# Reshaping a nanobody against a DUF3006 protein

A tyrosine on an exposed strand marks this binding site on a DUF3006 domain-containing protein from unclassified Halobacteriales. Beside the strand lie a charged helix and the end of the chain. The binder was a nanobody, and each mutant was compared with the parent, the best design so far. All structures were computed, and every verdict came from predicted interface scores rather than measured binding.

Target, possibly one domain of the protein: MVQCWLVERDYGSRNLITLVYATPDGEREHRKEIPVTAIRNGAVTVTAAKAIDETDLTAAADPDRYRQEIERLRDEHEPDDTL

Starting nanobody: QVQLVESGGGLVQAGDSLRLSCAASGRTSSIYAVAWFRQAPGKEREFVAAINLYRGTTYYADSVRGRFTISKDNAKNTVNLRMNSLKSEDTAIYYCAASLFWYRDWGDAEDLIDYWGQGTQVTVSS

Modelled complex:
């Protein structure tokens, strides 16, 4: 389990939000699509950080940007802060 | 609970410039994007411009591209809309909007916005 931080919250289409959590060094990520309605009705809680199994991590799409964003997120948020 | 307050609206002449500001208070650290929408009399509210607060990405409606600039002022913690080359068609109430998410298609995003400001009137006389 690695603590990962929320670096992307992109609405694409069809009520789906893409959430990306990245490792603090920015090198690995977990990417998941969730219905926006599930977030808004409380069925899914989105937190600033999340513990993710290392086996579920893949190479990050934007390592340098994610690392920099995580530095800001950790300064501004507690890990369990919710949207 | 985020409160958004717009300022900078007013009466100007066609061809003039105007700068709107949006100040946020409350639980602002969760906001991911800020946008401006506008509503002219008798028309539906329409998207104008958006900025991603983390990435700095901007996006503009076709009708304002090249004339309007959305930016973040980190010193004042505001989001600004600089409107150049104003036309009578730009007359509207301008609303600041805040979202927890970045949208691919902002033209369809109105119903998805998390927080709205009260609006500021911009009137462009010919």
């Amino acid at each position: 389990m690695v603590q990962c931080w929320l670096v992307e919250r992109d609405y694409g289409s069809r009520n789906l939000i893409t959430l990306v959590y990245a490792t603090p060094d920015g090198e690995r990520e977990h990417r998941k699509e969730i219905p926006v309605t599930a977030i808004r009705n409380g069925a899914v809680t989105v937190t600033a950080a999340k513990a993710i199994d290392e086996t579920d991590l893949t190479a990050a799409a934007d390592p340098d940007r994610y690392r920099q964003e995580i530095e800001r997120l950790r300064d501004e948020h507690e890990p369990d802060d919710t949207l | 609970q985020v409160q958004l307050v717009e300022s900078g609206g007013g009466l100007v002449q066609a061809g003039d410039s105007l700068r709107l500001s949006c100040a946020a208070s409350g639980r602002t650290s969760s906001i991911y994007a800020v946008a401006w929408f506008r509503q002219a009399p008798g028309k539906e509210r329409e998207f104008v411009a958006a900025i991603n607060l983390y990435r700095g990405t901007t996006y503009y409606a076709d009708s304002v591209r090249g004339r309007f600039t959305i930016s973040k002022d980190n010193a004042k913690n505001t989001v600004n809309l600089r409107m150049n080359s104003l036309k009578s068609e730009d007359t509207a109430i301008y609303y600041c909007a805040a979202s927890l998410f970045w949208y691919r298609d902002w033209g369809d995003a109105e119903d998805l916005i998390d927080y709205w400001g009260q609006g500021t009137q911009v009137t462009v006389s010919s």

Numbering runs sequentially along each chain, not by an antibody scheme. At the start, the nanobody's CDR3 loop paired with the target strand from Arg9 to Tyr11, CDR1 reached toward the target's tail, and CDR2 met the helix. Every swap was in the nanobody.

## 1. Arg104Ser

Arg104Ser in CDR3 left predicted affinity about level. The arginine had packed against target Gly12 and formed a backbone hydrogen bond with target Tyr11. Serine lost the packing but kept the bond, which needs no particular side chain. The parent stayed.

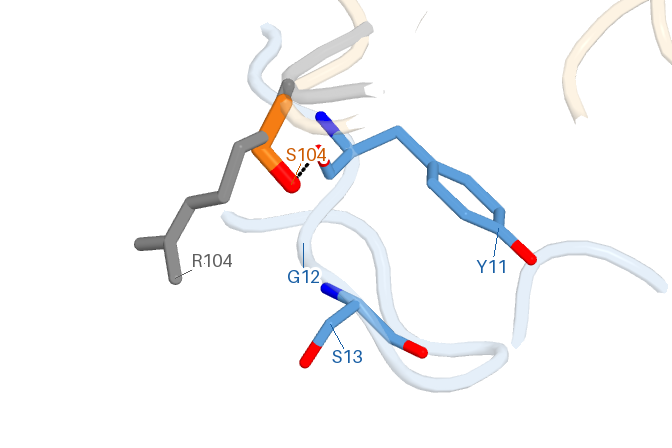
Arg104Ser near target Tyr11, Gly12 and Ser13, with the old side chain gray, the new one orange and target residues blue. These views use one predicted model apiece and draw its polar contacts as dashes; some don't hold up in repeat predictions, and the text doesn't count them.

## 2. Phe101Tyr

With Phe101Tyr in CDR3, predicted affinity fell sharply. The phenylalanine had rested against target Arg9, Ile17 and Ile39, whereas the mutant could not be docked reliably. An added hydroxyl may have been hard to accommodate among the greasy isoleucines.

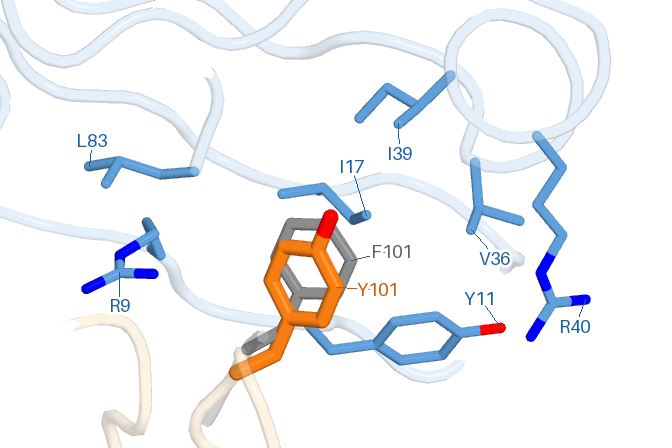
Phe101Tyr with target residues including Arg9, Tyr11, Ile17 and Ile39.

## 3. Tyr32Trp + Tyr103Ser

Tyr32Trp + Tyr103Ser scored below the parent. In CDR1, tryptophan spread across target residues Leu6 to Arg9 but gave up the tyrosine's hydrogen bond to the backbone of target Val7. In CDR3, serine only grazed target Tyr11, where a ring had packed. Nanobody Ser30 and Arg104 also lost backbone bonds to the strand. Either swap could have been responsible.

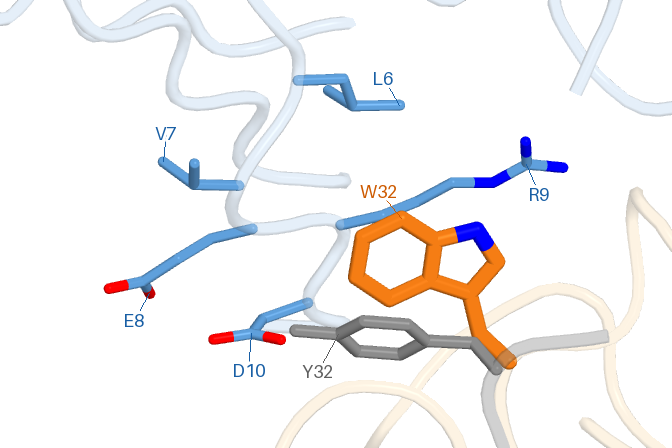
Tyr32Trp beside target residues Leu6 to Asp10.

## 4. Leu100Tyr

Leu100Tyr in CDR3 was predicted to bind far more weakly. The leucine's backbone had hydrogen-bonded to target Arg9, and the mutant yielded no trustworthy placement. Tyrosine has the same backbone, so its larger, more polar side chain was presumably a poor fit.

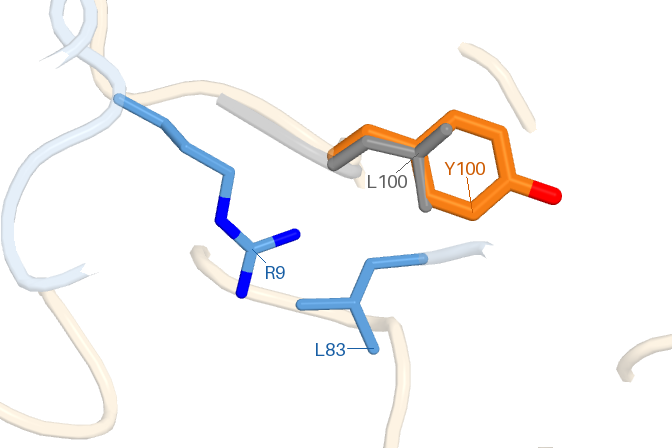
Leu100Tyr near target Arg9 and Leu83.

## 5. Tyr103His

Tyr103His raised predicted affinity greatly and became the parent. Histidine packed against target Tyr11, as tyrosine had, but its neighbours changed. Nanobody Phe101 and Arg104 now also leaned on Tyr11, and Trp102 met target Asp10, although Leu100 and Arg104 lost backbone bonds to the strand. The smaller ring may have let CDR3 settle more closely around the target's tyrosine.

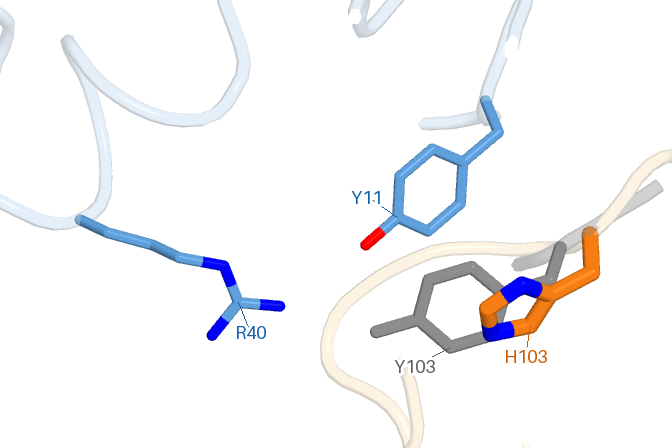
Tyr103His with target Tyr11 and Arg40.

## 6. Arg104Ser

On the His103 parent, Arg104Ser scored far lower. Here the arginine had packed on target Tyr11 and Gly12 and hydrogen-bonded to the Gly12 backbone. Serine offered only a backbone bond to Tyr11. Nanobody Leu100 regained its bond to target Arg9, but the new packing by Phe101 and Trp102 disappeared, suggesting that this arrangement of the loop relied on the arginine.

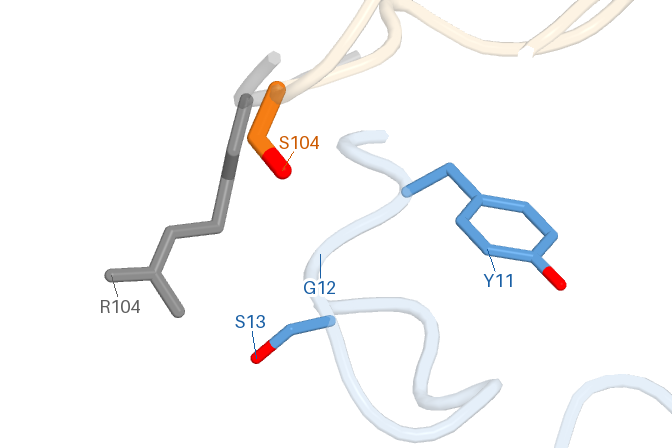
Arg104Ser alongside target Tyr11, Gly12 and Ser13.

## 7. Ser30Asp + His103Tyr

Ser30Asp + His103Tyr brought a large fall in predicted affinity. Nanobody Ser30 had bonded through its backbone to target Arg9, and His103 had packed on target Tyr11, but the mutant's position was too uncertain to assign contacts. Undoing the histidine gain probably cost something, and a charge at position 30 may have added to the loss.

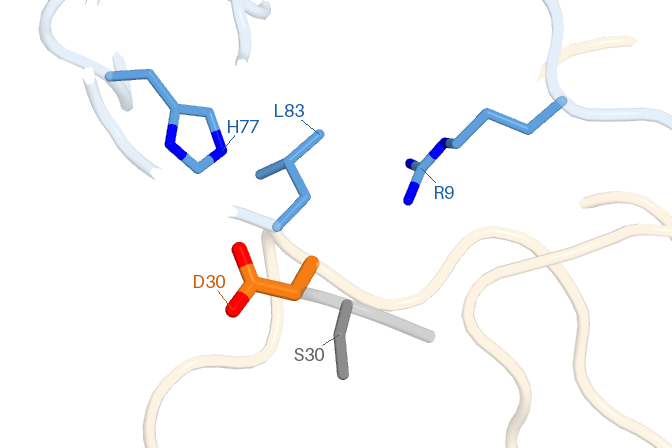
Ser30Asp near target Arg9, His77 and Leu83.

## 8. Tyr54Arg

Tyr54Arg in CDR2 scored about the same as the parent, which was retained. Tyrosine's packing on target Leu73 gave way to salt bridges with target Glu69 and Glu76. The arginine also came close to target Arg72, so repulsion and lost packing may have cancelled the attraction.

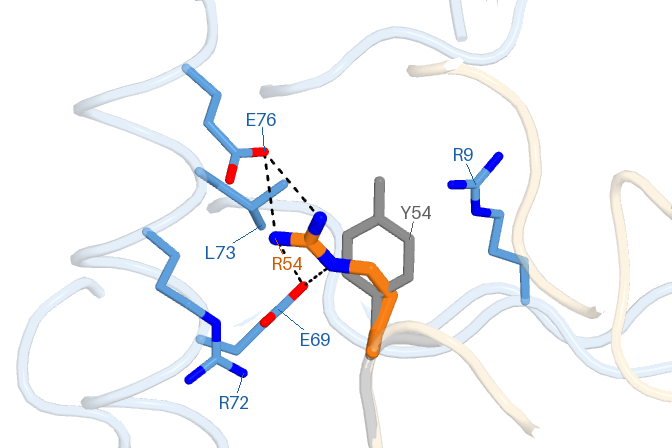
Tyr54Arg with target Glu69, Arg72, Leu73 and Glu76.

## 9. Tyr54Ser + Asp108Asn

Tyr54Ser + Asp108Asn was predicted to bind more tightly, and both swaps were carried forward. Ser54 left target Leu73 and hydrogen-bonded to target Arg65 and Glu69, as a hydroxyl can serve either charge. In CDR3, Asn108 lost the aspartate's salt bridge to target Arg14 and found no lasting partner.

The nanobody also shifted. Its Arg27 engaged target His77 and Asp81, and its Thr28 backbone bonded to target Glu76, while some CDR2 and CDR3 contacts lapsed. The closer fit of CDR1 plausibly helped, but neither swap was tested alone.

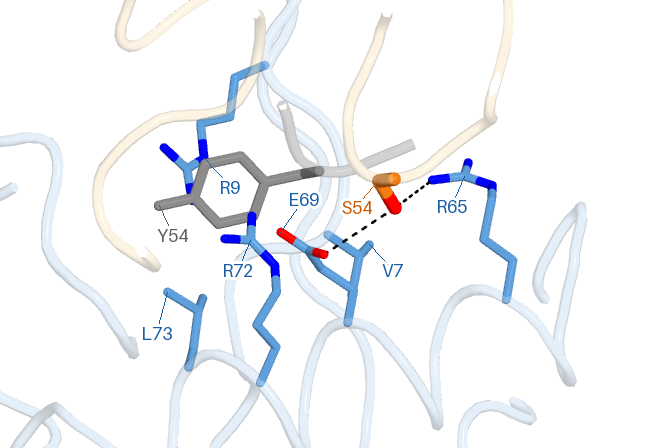
Tyr54Ser with target residues including Arg65, Glu69, Arg72 and Leu73.

## 10. Phe101Ala

Predicted affinity fell with Phe101Ala. Alanine still touched the phenylalanine's partners, target Arg9, Tyr11 and Ile17, and also met Asp10. However, the nanobody moved, gaining contacts at the far end of CDR3 and breaking the links from its Arg27 and Thr28. The ring's shape may have helped set the angle of the whole binder.

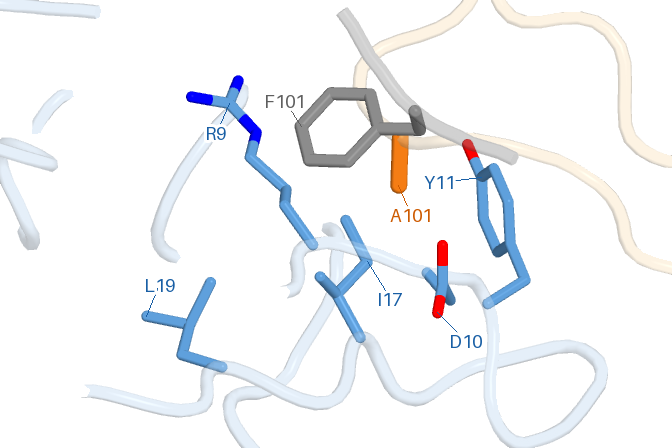
Phe101Ala among target Arg9, Asp10, Tyr11, Ile17 and Leu19.

## 11. Arg104Asn

Arg104Asn made little difference to predicted affinity and was not kept. A hydrogen bond to the backbone of target Gly12 replaced the arginine's packing there and its backbone bond to target Tyr11. Nanobody Arg55 also gained a salt bridge with target Asp10. The exchange appeared roughly even.

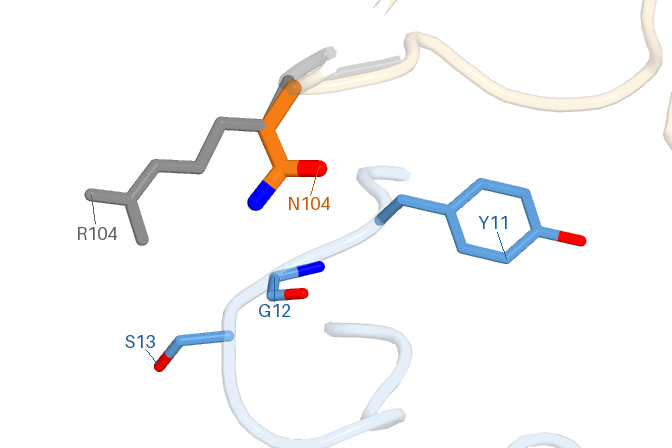
Arg104Asn next to target Tyr11, Gly12 and Ser13.

## 12. Ser29Asn

Ser29Asn in CDR1 scored far below the parent. The serine had nestled against target Arg72, Leu73 and Glu76, hydrogen-bonding to Glu76 and His77 while its backbone also reached target Arg9. Asparagine held only Glu76 and His77, and nanobody Arg27 and Thr28 lost their previous partners. Even this modestly larger side chain seemed too big for the niche.

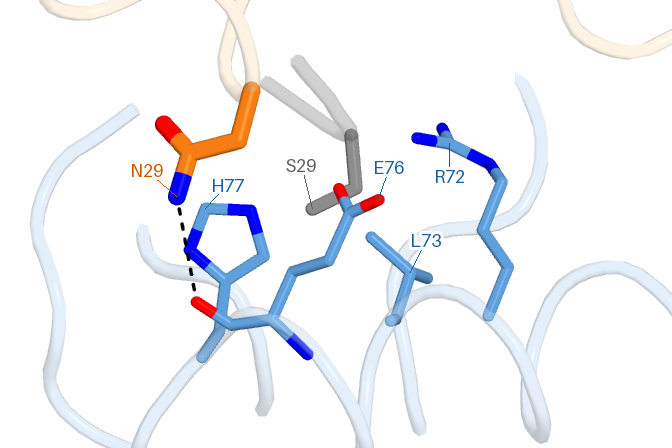
Ser29Asn with target Arg72, Leu73, Glu76 and His77.

## 13. Ser29Arg

Ser29Arg lowered predicted affinity steeply. Arginine formed a salt bridge with target Asp75 and still touched Arg72 and Glu76, but lost the serine's links to target Arg9, Leu73 and His77. Nanobody Leu100 also came off target Leu83. A new charge pair apparently could not replace a compact hydrogen-bond network.

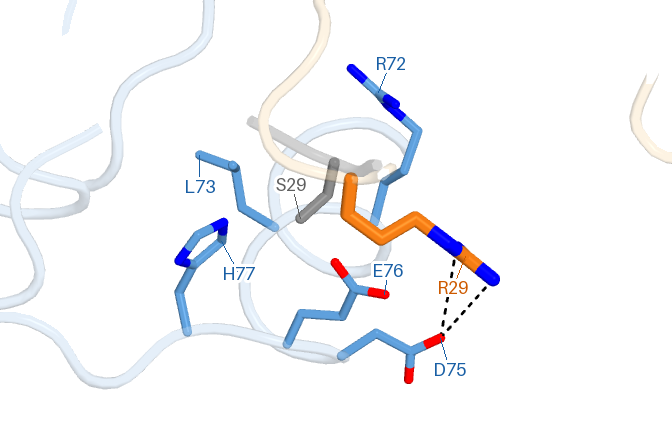
Ser29Arg with target Arg72, Leu73, Asp75, Glu76 and His77.

## 14. Leu100Asn

The Leu100Asn mutant was predicted to bind much more weakly. It kept the backbone bond to target Arg9 but lost leucine's packing on target Leu83. A polar amide is a poor partner for that greasy side chain. Together with the tyrosine result, this suggested a need for a medium-sized nonpolar residue.

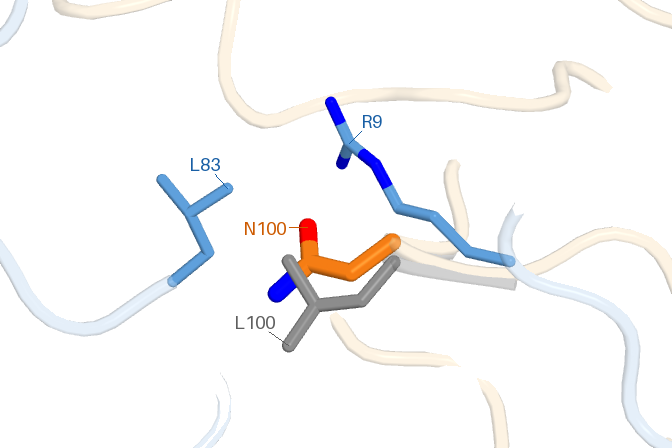
Leu100Asn beside target Arg9 and Leu83.

## 15. Ser30Leu + Ser54Thr

Ser30Leu + Ser54Thr scored well below the parent, by a large margin. Leu30 kept the backbone bond to target Arg9 and added packing on target His77 and Leu83. Thr54 merely rested on target Glu69, without serine's hydrogen bonds to Arg65 and Glu69. Nanobody Arg27 and Thr28 lost their links too. Extra bulk at either position could have unseated the loops.

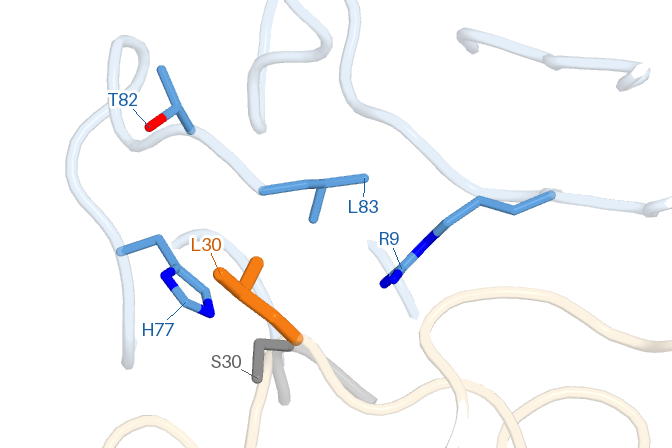
Ser30Leu near target Arg9, His77, Thr82 and Leu83.

## 16. Phe101Leu

Phe101Leu caused a steep fall in predicted affinity. Leucine touched the same target residues as phenylalanine, namely Arg9, Tyr11 and Ile17, though neighbouring nanobody Leu100 left target Leu83. Being greasy was apparently not enough, and the flat ring may have mattered. The contacts did not explain why leucine fared worse than alanine.

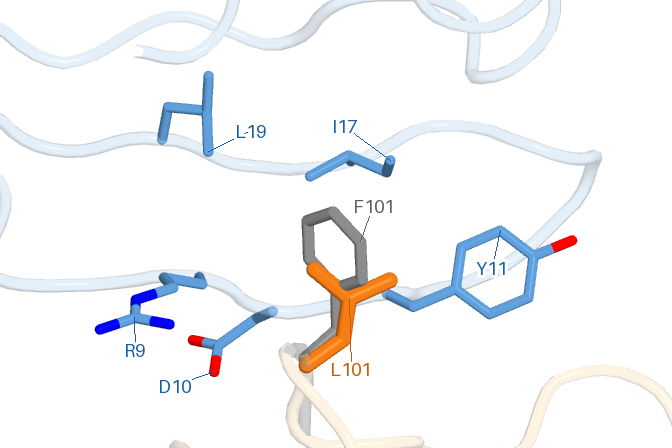
Phe101Leu among target Arg9, Asp10, Tyr11, Ile17 and Leu19.

## 17. Arg104Ser

On the parent carrying Ser54 and Asn108, Arg104Ser raised predicted affinity and was kept. Serine preserved the arginine's backbone bond to target Tyr11 and its packing on target Gly12, and added a side-chain hydrogen bond to the Tyr11 backbone. That bond had been absent when the same swap proved neutral and then costly, so the shifted pose may have brought the hydroxyl within reach.

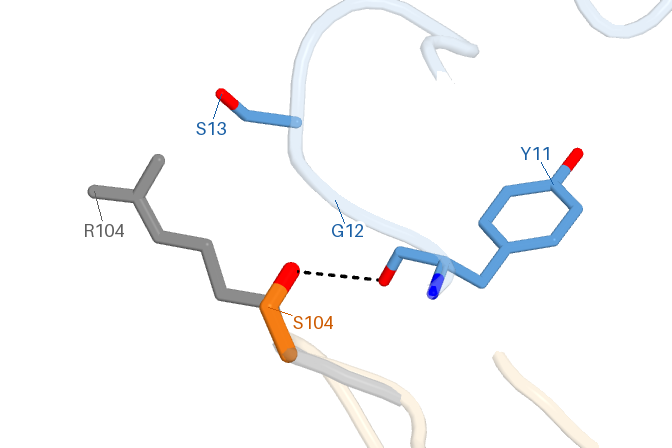
Arg104Ser against target Tyr11, Gly12 and Ser13.

## 18. Ser29Glu

Ser29Glu scored far beneath the parent. Glutamate lay against target Glu76 and His77 with none of the serine's hydrogen bonds. Nanobody Arg27, Thr28 and Ile31 lost their links to target Asp81, Glu76 and Arg72, respectively. Size was probably again the problem, perhaps compounded by placing one acid beside another.

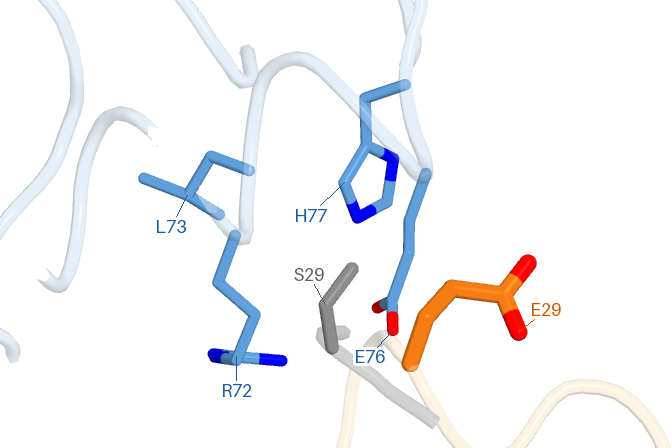
Ser29Glu with target Arg72, Leu73, Glu76 and His77.

## The resulting design

The best design was mutant 17, carrying Tyr54Ser + Tyr103His + Arg104Ser + Asp108Asn. It scored far above the start, and its interface was predicted with confidence.

Final nanobody: QVQLVESGGGLVQAGDSLRLSCAASGRTSSIYAVAWFRQAPGKEREFVAAINLSRGTTYYADSVRGRFTISKDNAKNTVNLRMNSLKSEDTAIYYCAASLFWHSDWGNAEDLIDYWGQGTQVTVSS

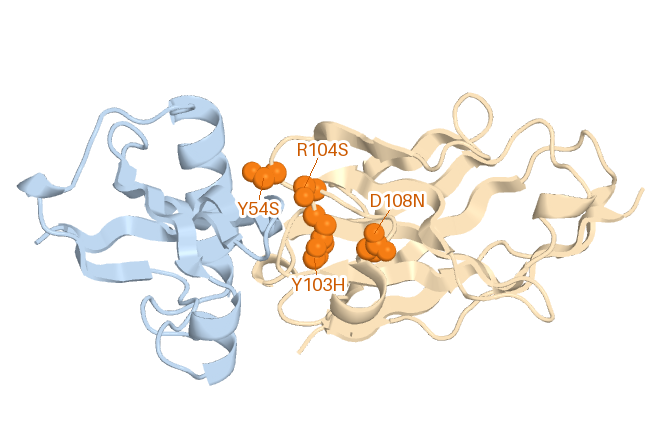
The whole final complex, with the target pale blue, the nanobody pale orange and side chains that differ from the start as orange spheres.

## What this target wants

Along the target's strand, the predictions favored a CDR3 that paired backbone to backbone through Trp102 and packed closely around target Tyr11. Histidine suited nanobody position 103 better than tyrosine. Position 101 called for phenylalanine against target Arg9, Tyr11 and Ile17, and position 100 for leucine against target Leu83. Serine at 104 helped only in the pose where its hydroxyl reached the strand.

Along the helix, the predictions favored small hydroxyl side chains. Nanobody Ser29 sat in a hydrogen-bond network with target Glu76 and His77, while Arg27 paired with target Asp81. Serine also appeared preferable at 30 and 54, though that evidence came from paired swaps.

The changes to avoid were larger residues at nanobody position 29, whatever their charge, and replacements for Leu100 or Phe101, even similar-looking ones. New salt bridges alone did not raise predicted affinity, and a swap's value could change with the parent that carried it.